Designing a minibinder for a bacterial DUF4411 family protein

How can a binder cover a surface that mixes nonpolar patches with charged side chains? Burying the patches is generally favorable, but charges taken out of water need polar partners. This site on a bacterial DUF4411 family protein poses that problem to a 92-residue minibinder.

Target sequence: MYVFDTSPLSTLFKNYYRARFPSLWNRFDGLVGDGHIVSTREVLREVDDGPVESLRVWAADRSEFFHIPNASEGAFVAEIYRVAHFQQNIEQRKLLKGGRNADPFIVAKAASEGRCVVTMELYKDNAAKIPNICRHFRVDCLTLEEFMEREGWQF

Starting binder: MDEKEKEELIELIKKYVKNEKLKEKFIKLVKKVGDPITIRAVYILFYFAYIDSGDGSLGYNKEEKKQLVEMLILVLEKKLKEEKRERRRRRR

All structures and outcomes here are predictions from a model, untested by experiment. Each mutant is made from and compared with the incumbent, the best design so far. Residues belong to the binder unless marked as the target's.

1. Problem: Tyr47, in helix 3, lies against target Leu96, while Glu64, in helix 4, forms a salt bridge with target Arg41 and touches target Ile68. What follows from changing Tyr47 to Lys and Glu64 to Leu? Solution: Predicted binding is far weaker, and the starting design stays. The mutant cannot be placed reliably, so the loss of an aromatic contact and a charge pair is only a plausible explanation.

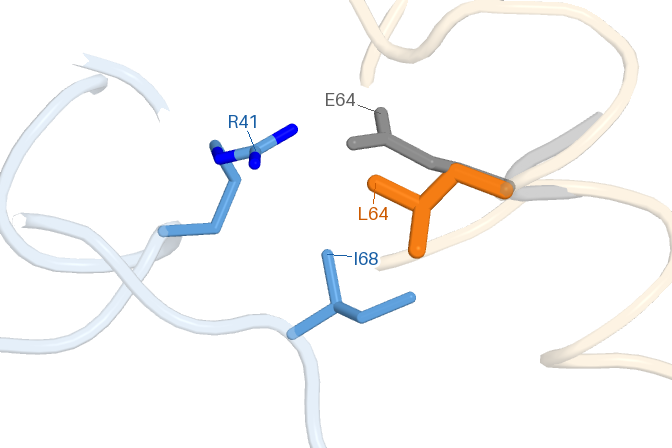
Glu64 (gray) to Leu (orange), overlaid on the earlier pose, with target Arg41 and Ile68 (blue). Dashes in these pictures mark polar contacts in a single prediction; a bond that most other predictions lack is treated as absent in the text.

2. Problem: Phe48, in helix 3, touches target Glu42 and Arg45, and loop residue Gly59 makes a backbone hydrogen bond to target Arg41. How do Phe48 to Ile and Gly59 to Tyr fare? Solution: Predicted binding is improved, and this mutant becomes the incumbent. Ile48 makes a backbone hydrogen bond to target Arg45 and touches target Leu95 and Phe105. Tyr59 keeps its backbone bond, lies across target Arg41, Leu44, Arg45 and Asp48, and hydrogen-bonds to that aspartate. A ring with a hydroxyl probably suits this mixed surface, although neither change is tested alone.

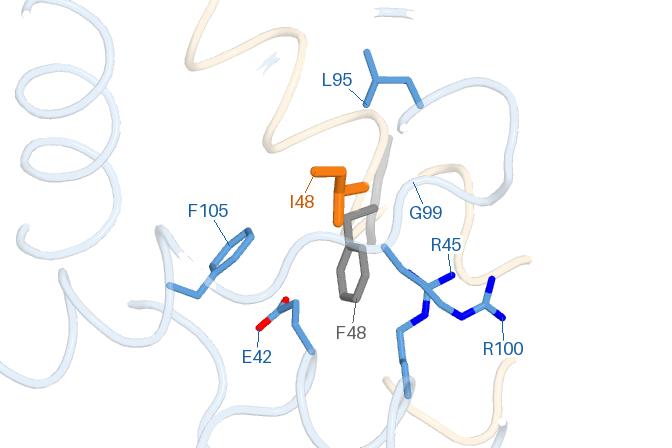
Phe48 to Ile, with target Glu42, Arg45, Leu95 and Phe105.

3. Problem: In helix 3, Thr38 hydrogen-bonds to target Arg82 and Arg40 grazes target Gln87 and Ile90. In helix 4, Val75 covers target Ala71, Gly74 and Ala75. What of Thr38 to Tyr, Arg40 to His and Val75 to Gln? Solution: Computed binding goes down sharply. Tyr38 trades its hydrogen bond for contact with target Ala78, His40 meets target Glu91, and Gln75 keeps only target Ala71, bonding to its backbone. Polar glutamine may cover this nonpolar patch poorly.

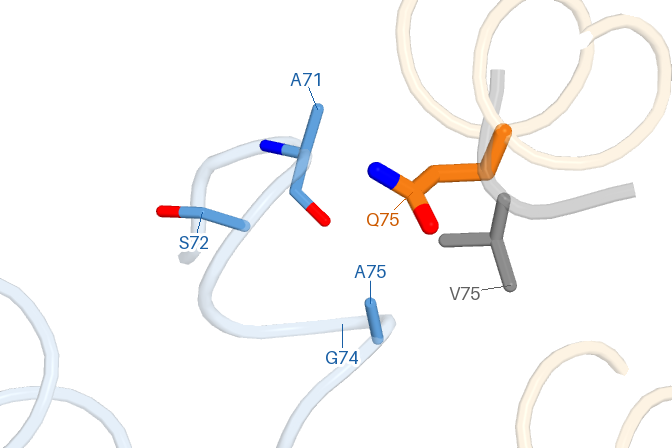
Val75 to Gln, with target Ala71, Gly74 and Ala75.

4. Problem: Ala41 (helix 3) rests on target Ala78, Ile48 meets target Arg45, Leu95 and Phe105, and Leu68 (helix 4) touches target Pro69. What do Ala41 to Gly, Ile48 to Asp and Leu68 to Val do? Solution: The mutant is predicted to bind far worse. Gly41 and Val68 lose their contacts, and Asp48 pairs with target Arg45 but sits near negative target Glu42. Lost packing and repulsion probably outweigh the new salt bridge.

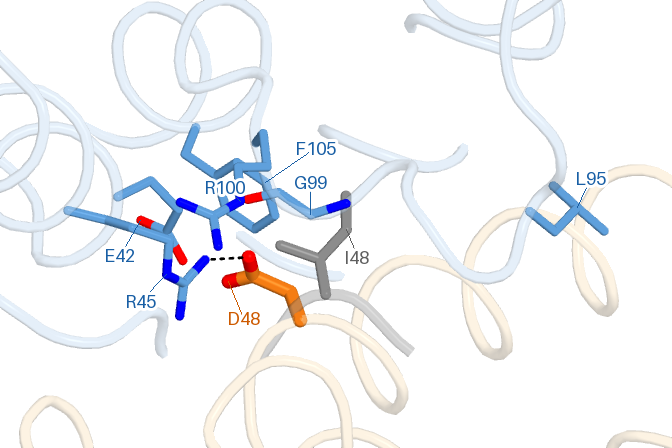
Ile48 to Asp, with target Glu42, Arg45 and Phe105.

5. Problem: Arg40 skims target Gln87 and Ile90, Ala49 (helix 3) just reaches target Glu42, and Glu86 (helix 4) has no lasting partner. What happens with Arg40 to Phe, Ala49 to Leu and Glu86 to Arg? Solution: Predicted binding is stronger, and all three changes enter the incumbent. Phe40 settles against target Tyr81 and Leu49 against target Glu42 and Phe105, though Ile48 leaves that phenylalanine. Arg86 stays unengaged, so new packing on the target's aromatic rings is the likelier cause.

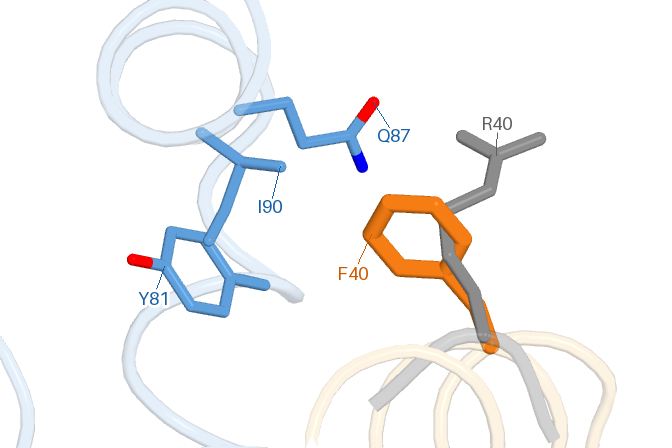
Arg40 to Phe, with target Tyr81, Gln87 and Ile90.

6. Problem: Ile37, in helix 3, leans on target Arg82, and loop residue Gly56 has no regular contact. What is expected of Ile37 to Thr and Gly56 to Ser? Solution: The pair is expected to hurt. Thr37 still touches target Arg82, and Asp55 gains a salt bridge to target Arg45 as Asp52 loses its backbone bond there. Threonine may offer the arginine's hydrocarbon stem less nonpolar surface.

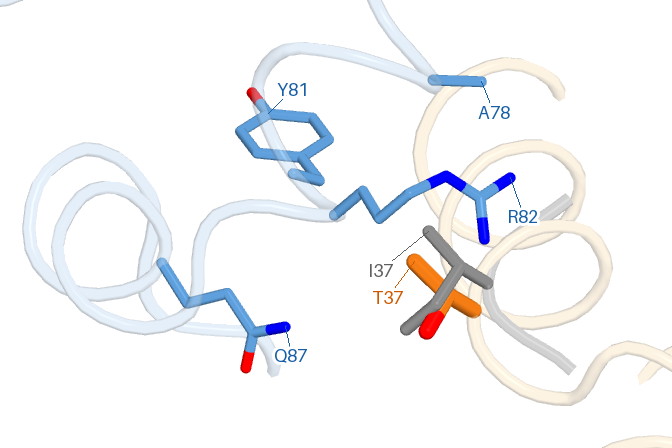
Ile37 to Thr, with target Tyr81 and Arg82.

7. Problem: Ala41 sits on target Ala78, while loop residues Asp55 and Gly56 lack steady partners. How do Ala41 to Pro, Asp55 to His and Gly56 to Ser fare? Solution: Predicted binding is greatly reduced. Pro41 touches target Val77 and Ala78, but Ile48 loses its bond to target Arg45 and Leu49 leaves target Glu42. The loop residues remain free. Proline, lacking a backbone NH, probably distorts helix 3.

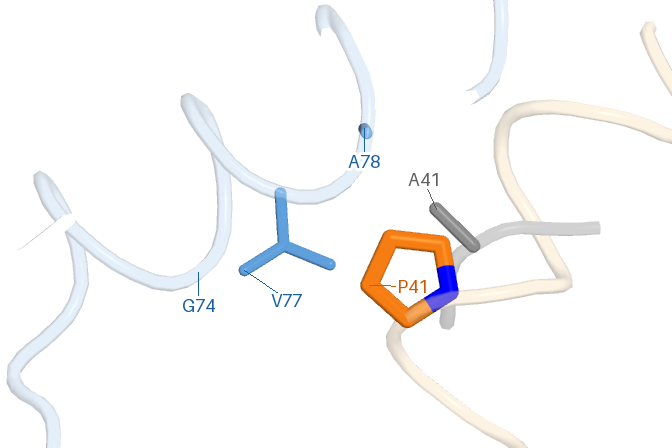
Ala41 to Pro, with target Gly74, Val77 and Ala78.

8. Problem: Tyr16 (helix 1) and Val33 (a loop) make no sustained target contact, whereas Ala41 meets target Ala78. What of Tyr16 to His, Val33 to Phe and Ala41 to Pro? Solution: Computed binding drops steeply. Pro41 keeps its neighbor, but the binder shifts, and Asp35 and Ile37 release target Arg82. Proline is again suspect, though the other changes could disturb the fold.

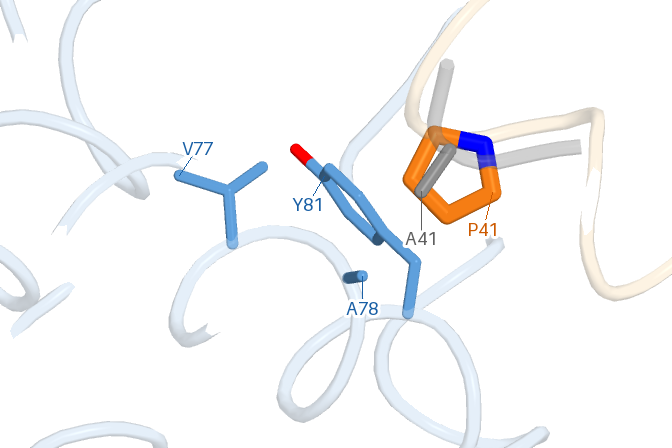
Ala41 to Pro, with target Val77, Ala78 and Tyr81.

9. Problem: Ile37 contacts target Arg82, and Asp55 has no fixed partner. What do Ile37 to Thr and Asp55 to His bring? Solution: Predicted binding is weaker. The contacts are essentially the same and do not explain why, although the threonine shared with mutant 6 hints that isoleucine fits better.

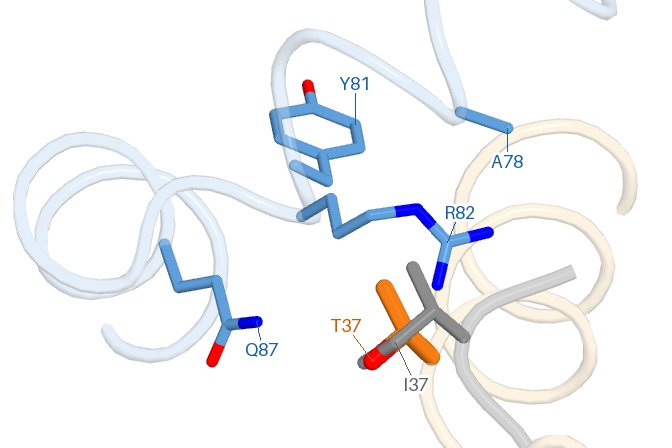
Ile37 to Thr, with target Ala78, Tyr81 and Arg82.

10. Problem: With Ala41 against target Ala78 and Asp55 unengaged, what follows from just Ala41 to Pro and Asp55 to His? Solution: This mutant is predicted to bind much worse. The pose moves and neither new residue holds the target. Asp35 and Ile37 lose target Arg82, which pairs with Glu82 instead, and Phe40 loses target Tyr81. This is consistent with a disturbed helix 3.

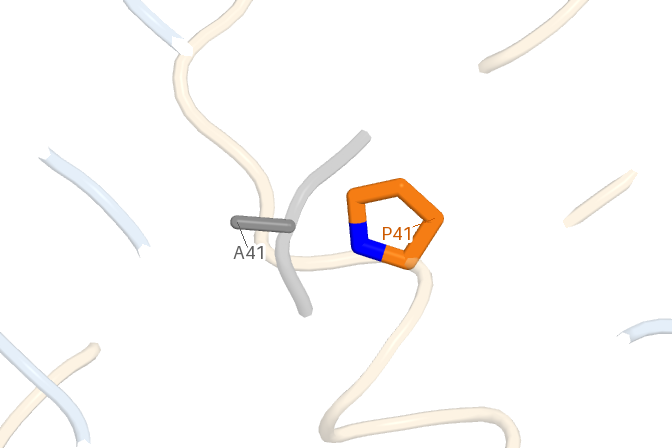
Ala41 to Pro, with the old binder overlaid on the new pose and no target residue near enough to draw.

11. Problem: Ala41 touches target Ala78, and Leu74, in helix 4, touches target Ala71. What about Ala41 to Pro and Leu74 to Lys? Solution: Predicted binding is far weaker. Both contacts persist and Lys79 pairs with target Glu79, yet Asp35 loses target Arg82 and Phe40 loses target Tyr81. Proline's cost appears to fall on its neighbors.

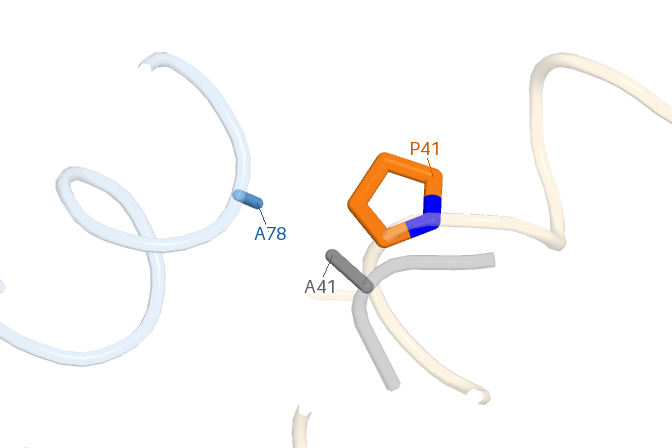
Ala41 to Pro, with target Ala78.

12. Problem: Ile44 (helix 3) has no stable contact in the incumbent, Leu49 meets target Glu42 and Phe105, and Leu68 meets target Pro69. How do Ile44 to His, Leu49 to Ile and Leu68 to Met fare? Solution: Computed binding goes down. His44 hydrogen-bonds to target Tyr81 and Met68 adds target Ile68, but Ile49 disengages and Leu45 leaves target Gly74 and Val77. Isoleucine, branching nearer the backbone, may not reach where leucine does.

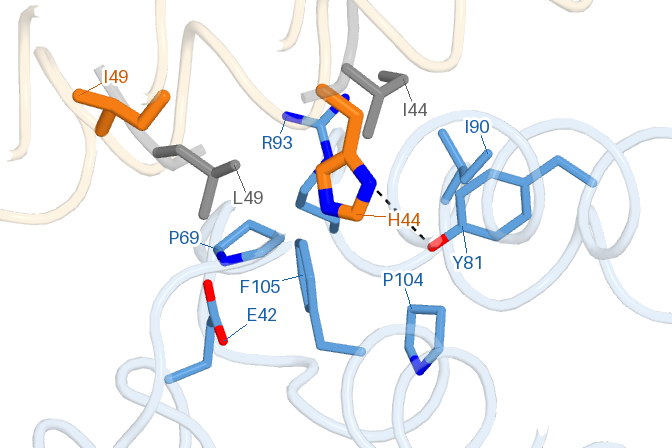
Ile44 to His and Leu49 to Ile, with target Glu42, Tyr81 and Phe105.

13. Problem: In helix 4, Met71 spans target Pro69, Asn70 and Ala71, Leu74 touches that alanine, and Lys78 has no steady partner. What results from Met71 to Phe, Leu74 to Ile and Lys78 to Met? Solution: Together they are expected to hurt badly. Phe71 adds target Gly74, Ile74 keeps its contact and Met78 brushes target Ala75, but the binder shifts and Val75 leaves target Ala71. A rigid ring may fit less well than flexible methionine.

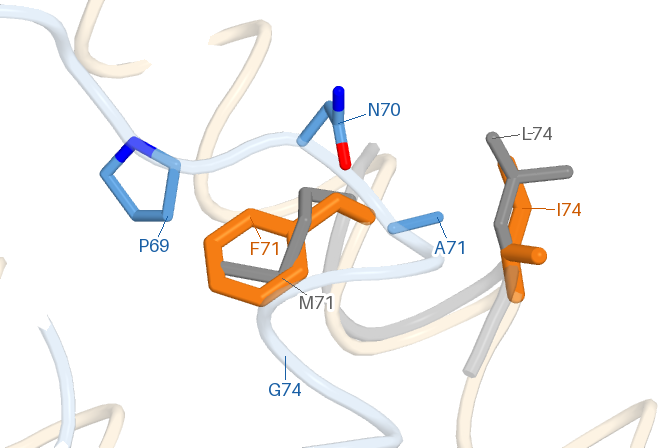
Met71 to Phe and Leu74 to Ile, with target Pro69, Asn70, Ala71 and Gly74.

14. Problem: Leu49 lies on target Glu42 and Phe105, and Asp52, also in helix 3, holds target Arg45 by a salt bridge and a backbone hydrogen bond. What of Leu49 to Pro and Asp52 to Tyr? Solution: Predicted binding is reduced. Tyr52 hydrogen-bonds to target Arg45 and Gly98, but the salt bridge and the packing at position 49 disappear. These losses, perhaps with helix strain, seem to outweigh the contacts gained.

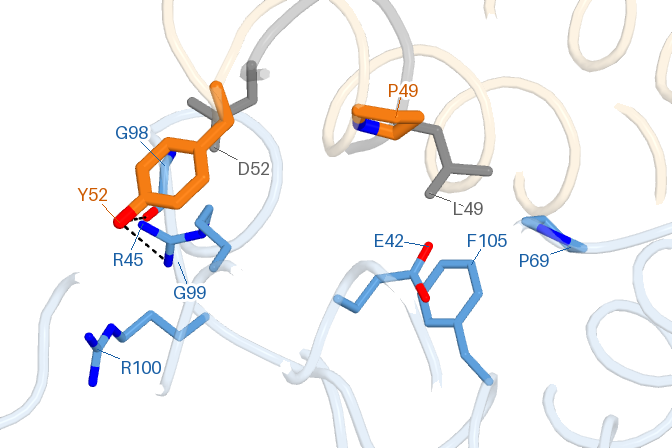
Asp52 to Tyr and Leu49 to Pro, with target Glu42, Arg45, Gly98 and Phe105.

15. Problem: Ile37 rests on target Arg82, and Met71 on target Pro69, Asn70 and Ala71. What do Ile37 to Leu and Met71 to Phe do? Solution: The mutant is predicted to bind far worse. No dependable pose emerges to explain this, but Phe71, shared with mutant 13, is a reasonable suspect.

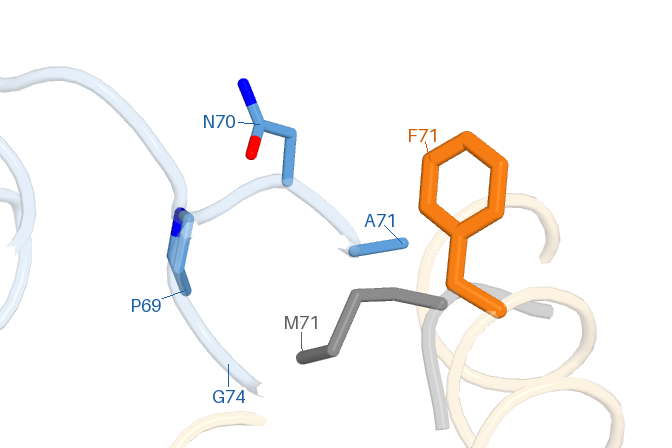
Met71 to Phe, with target Pro69, Asn70 and Ala71.

16. Problem: Ile37 touches target Arg82, and Gln67, in helix 4, touches target Ile68. What follows from Ile37 to Lys and Gln67 to Tyr? Solution: Predicted binding is weaker. Both keep their partners, and Lys37 and Tyr67 add hydrogen bonds to the backbone of target Arg82 and Pro69, respectively. These gains do not explain the decline, though lysine beside arginine may carry an electrostatic cost.

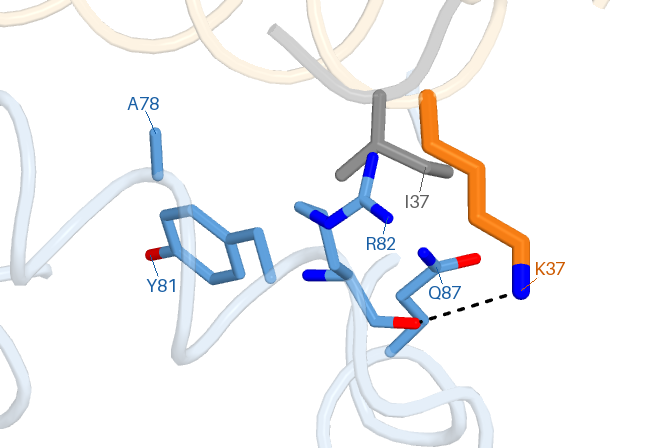
Ile37 to Lys, with target Tyr81 and Arg82.

17. Problem: Ala41 meets target Ala78, Tyr59 engages target Arg41, Leu44, Arg45 and Asp48, and Leu74 meets target Ala71. How do Ala41 to Leu, Tyr59 to Arg and Leu74 to Ala fare? Solution: Computed binding falls sharply. Ala74 keeps its contact, but Arg59 only grazes target Arg41. Leu41 extends to target Tyr81, which Phe40 loses. Crowding in helix 3 and removal of the tyrosine probably both contribute.

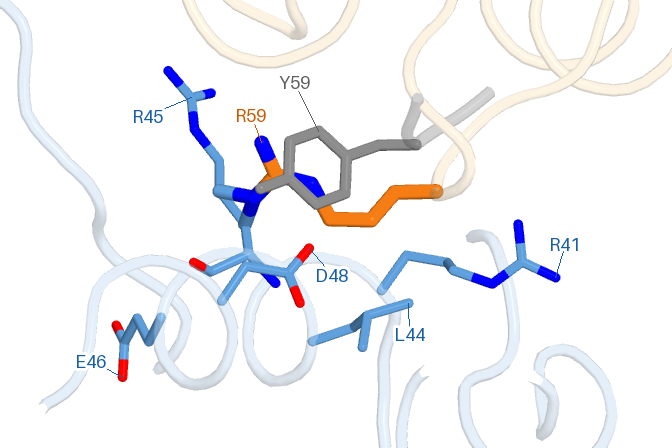
Tyr59 to Arg, with target Arg41, Leu44, Arg45 and Asp48.

The best design overall is mutant 5, which is predicted to bind far better than the start. It carries Phe48 to Ile and Gly59 to Tyr, plus Arg40 to Phe, Ala49 to Leu and Glu86 to Arg.

Final binder: MDEKEKEELIELIKKYVKNEKLKEKFIKLVKKVGDPITIFAVYILFYILYIDSGDGSLYYNKEEKKQLVEMLILVLEKKLKEEKRRRRRRRR

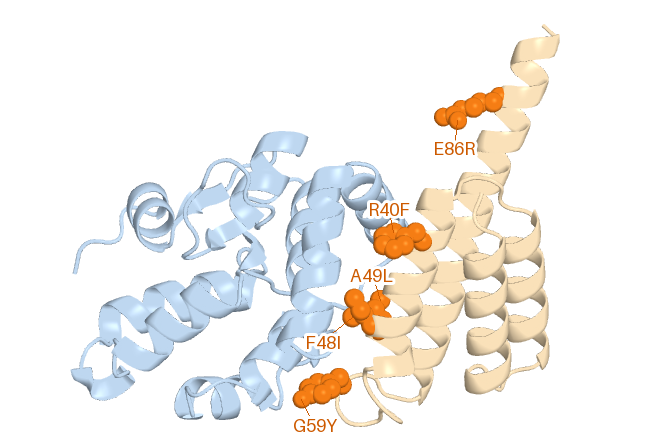
The final complex, with the target pale blue, the binder pale orange and side chains that differ from the start as orange spheres.

Because changes always come in groups, preferences at single positions are inferences. The predictions favor an intact helix 3 with a nonpolar face: Ile37 on target Arg82, aromatic Phe40 on target Tyr81, small Ala41 on target Ala78, and Leu45 and Leu49 on target Phe105, with Ile48 making a backbone bond to target Arg45. On helix 4, they favor flexible Met71 and aliphatic Leu68, Leu74 and Val75 along the target's stretch from Pro69 to Ala75.

Around this core, they favor acidic partners for the target's arginines: Asp35 for target Arg82, Asp52 for target Arg45 and Glu64 for target Arg41. Loop residues Tyr59 and Tyr60 combine ring packing with hydrogen bonds to target Asp48 and Glu42, respectively. The predictions disfavor proline in helix 3, glycine or leucine at binder position 41, aspartate at 48, arginine at 59, phenylalanine at 71, and the tested replacements for Ile37 and Leu49, even when the mutant gains hydrogen bonds.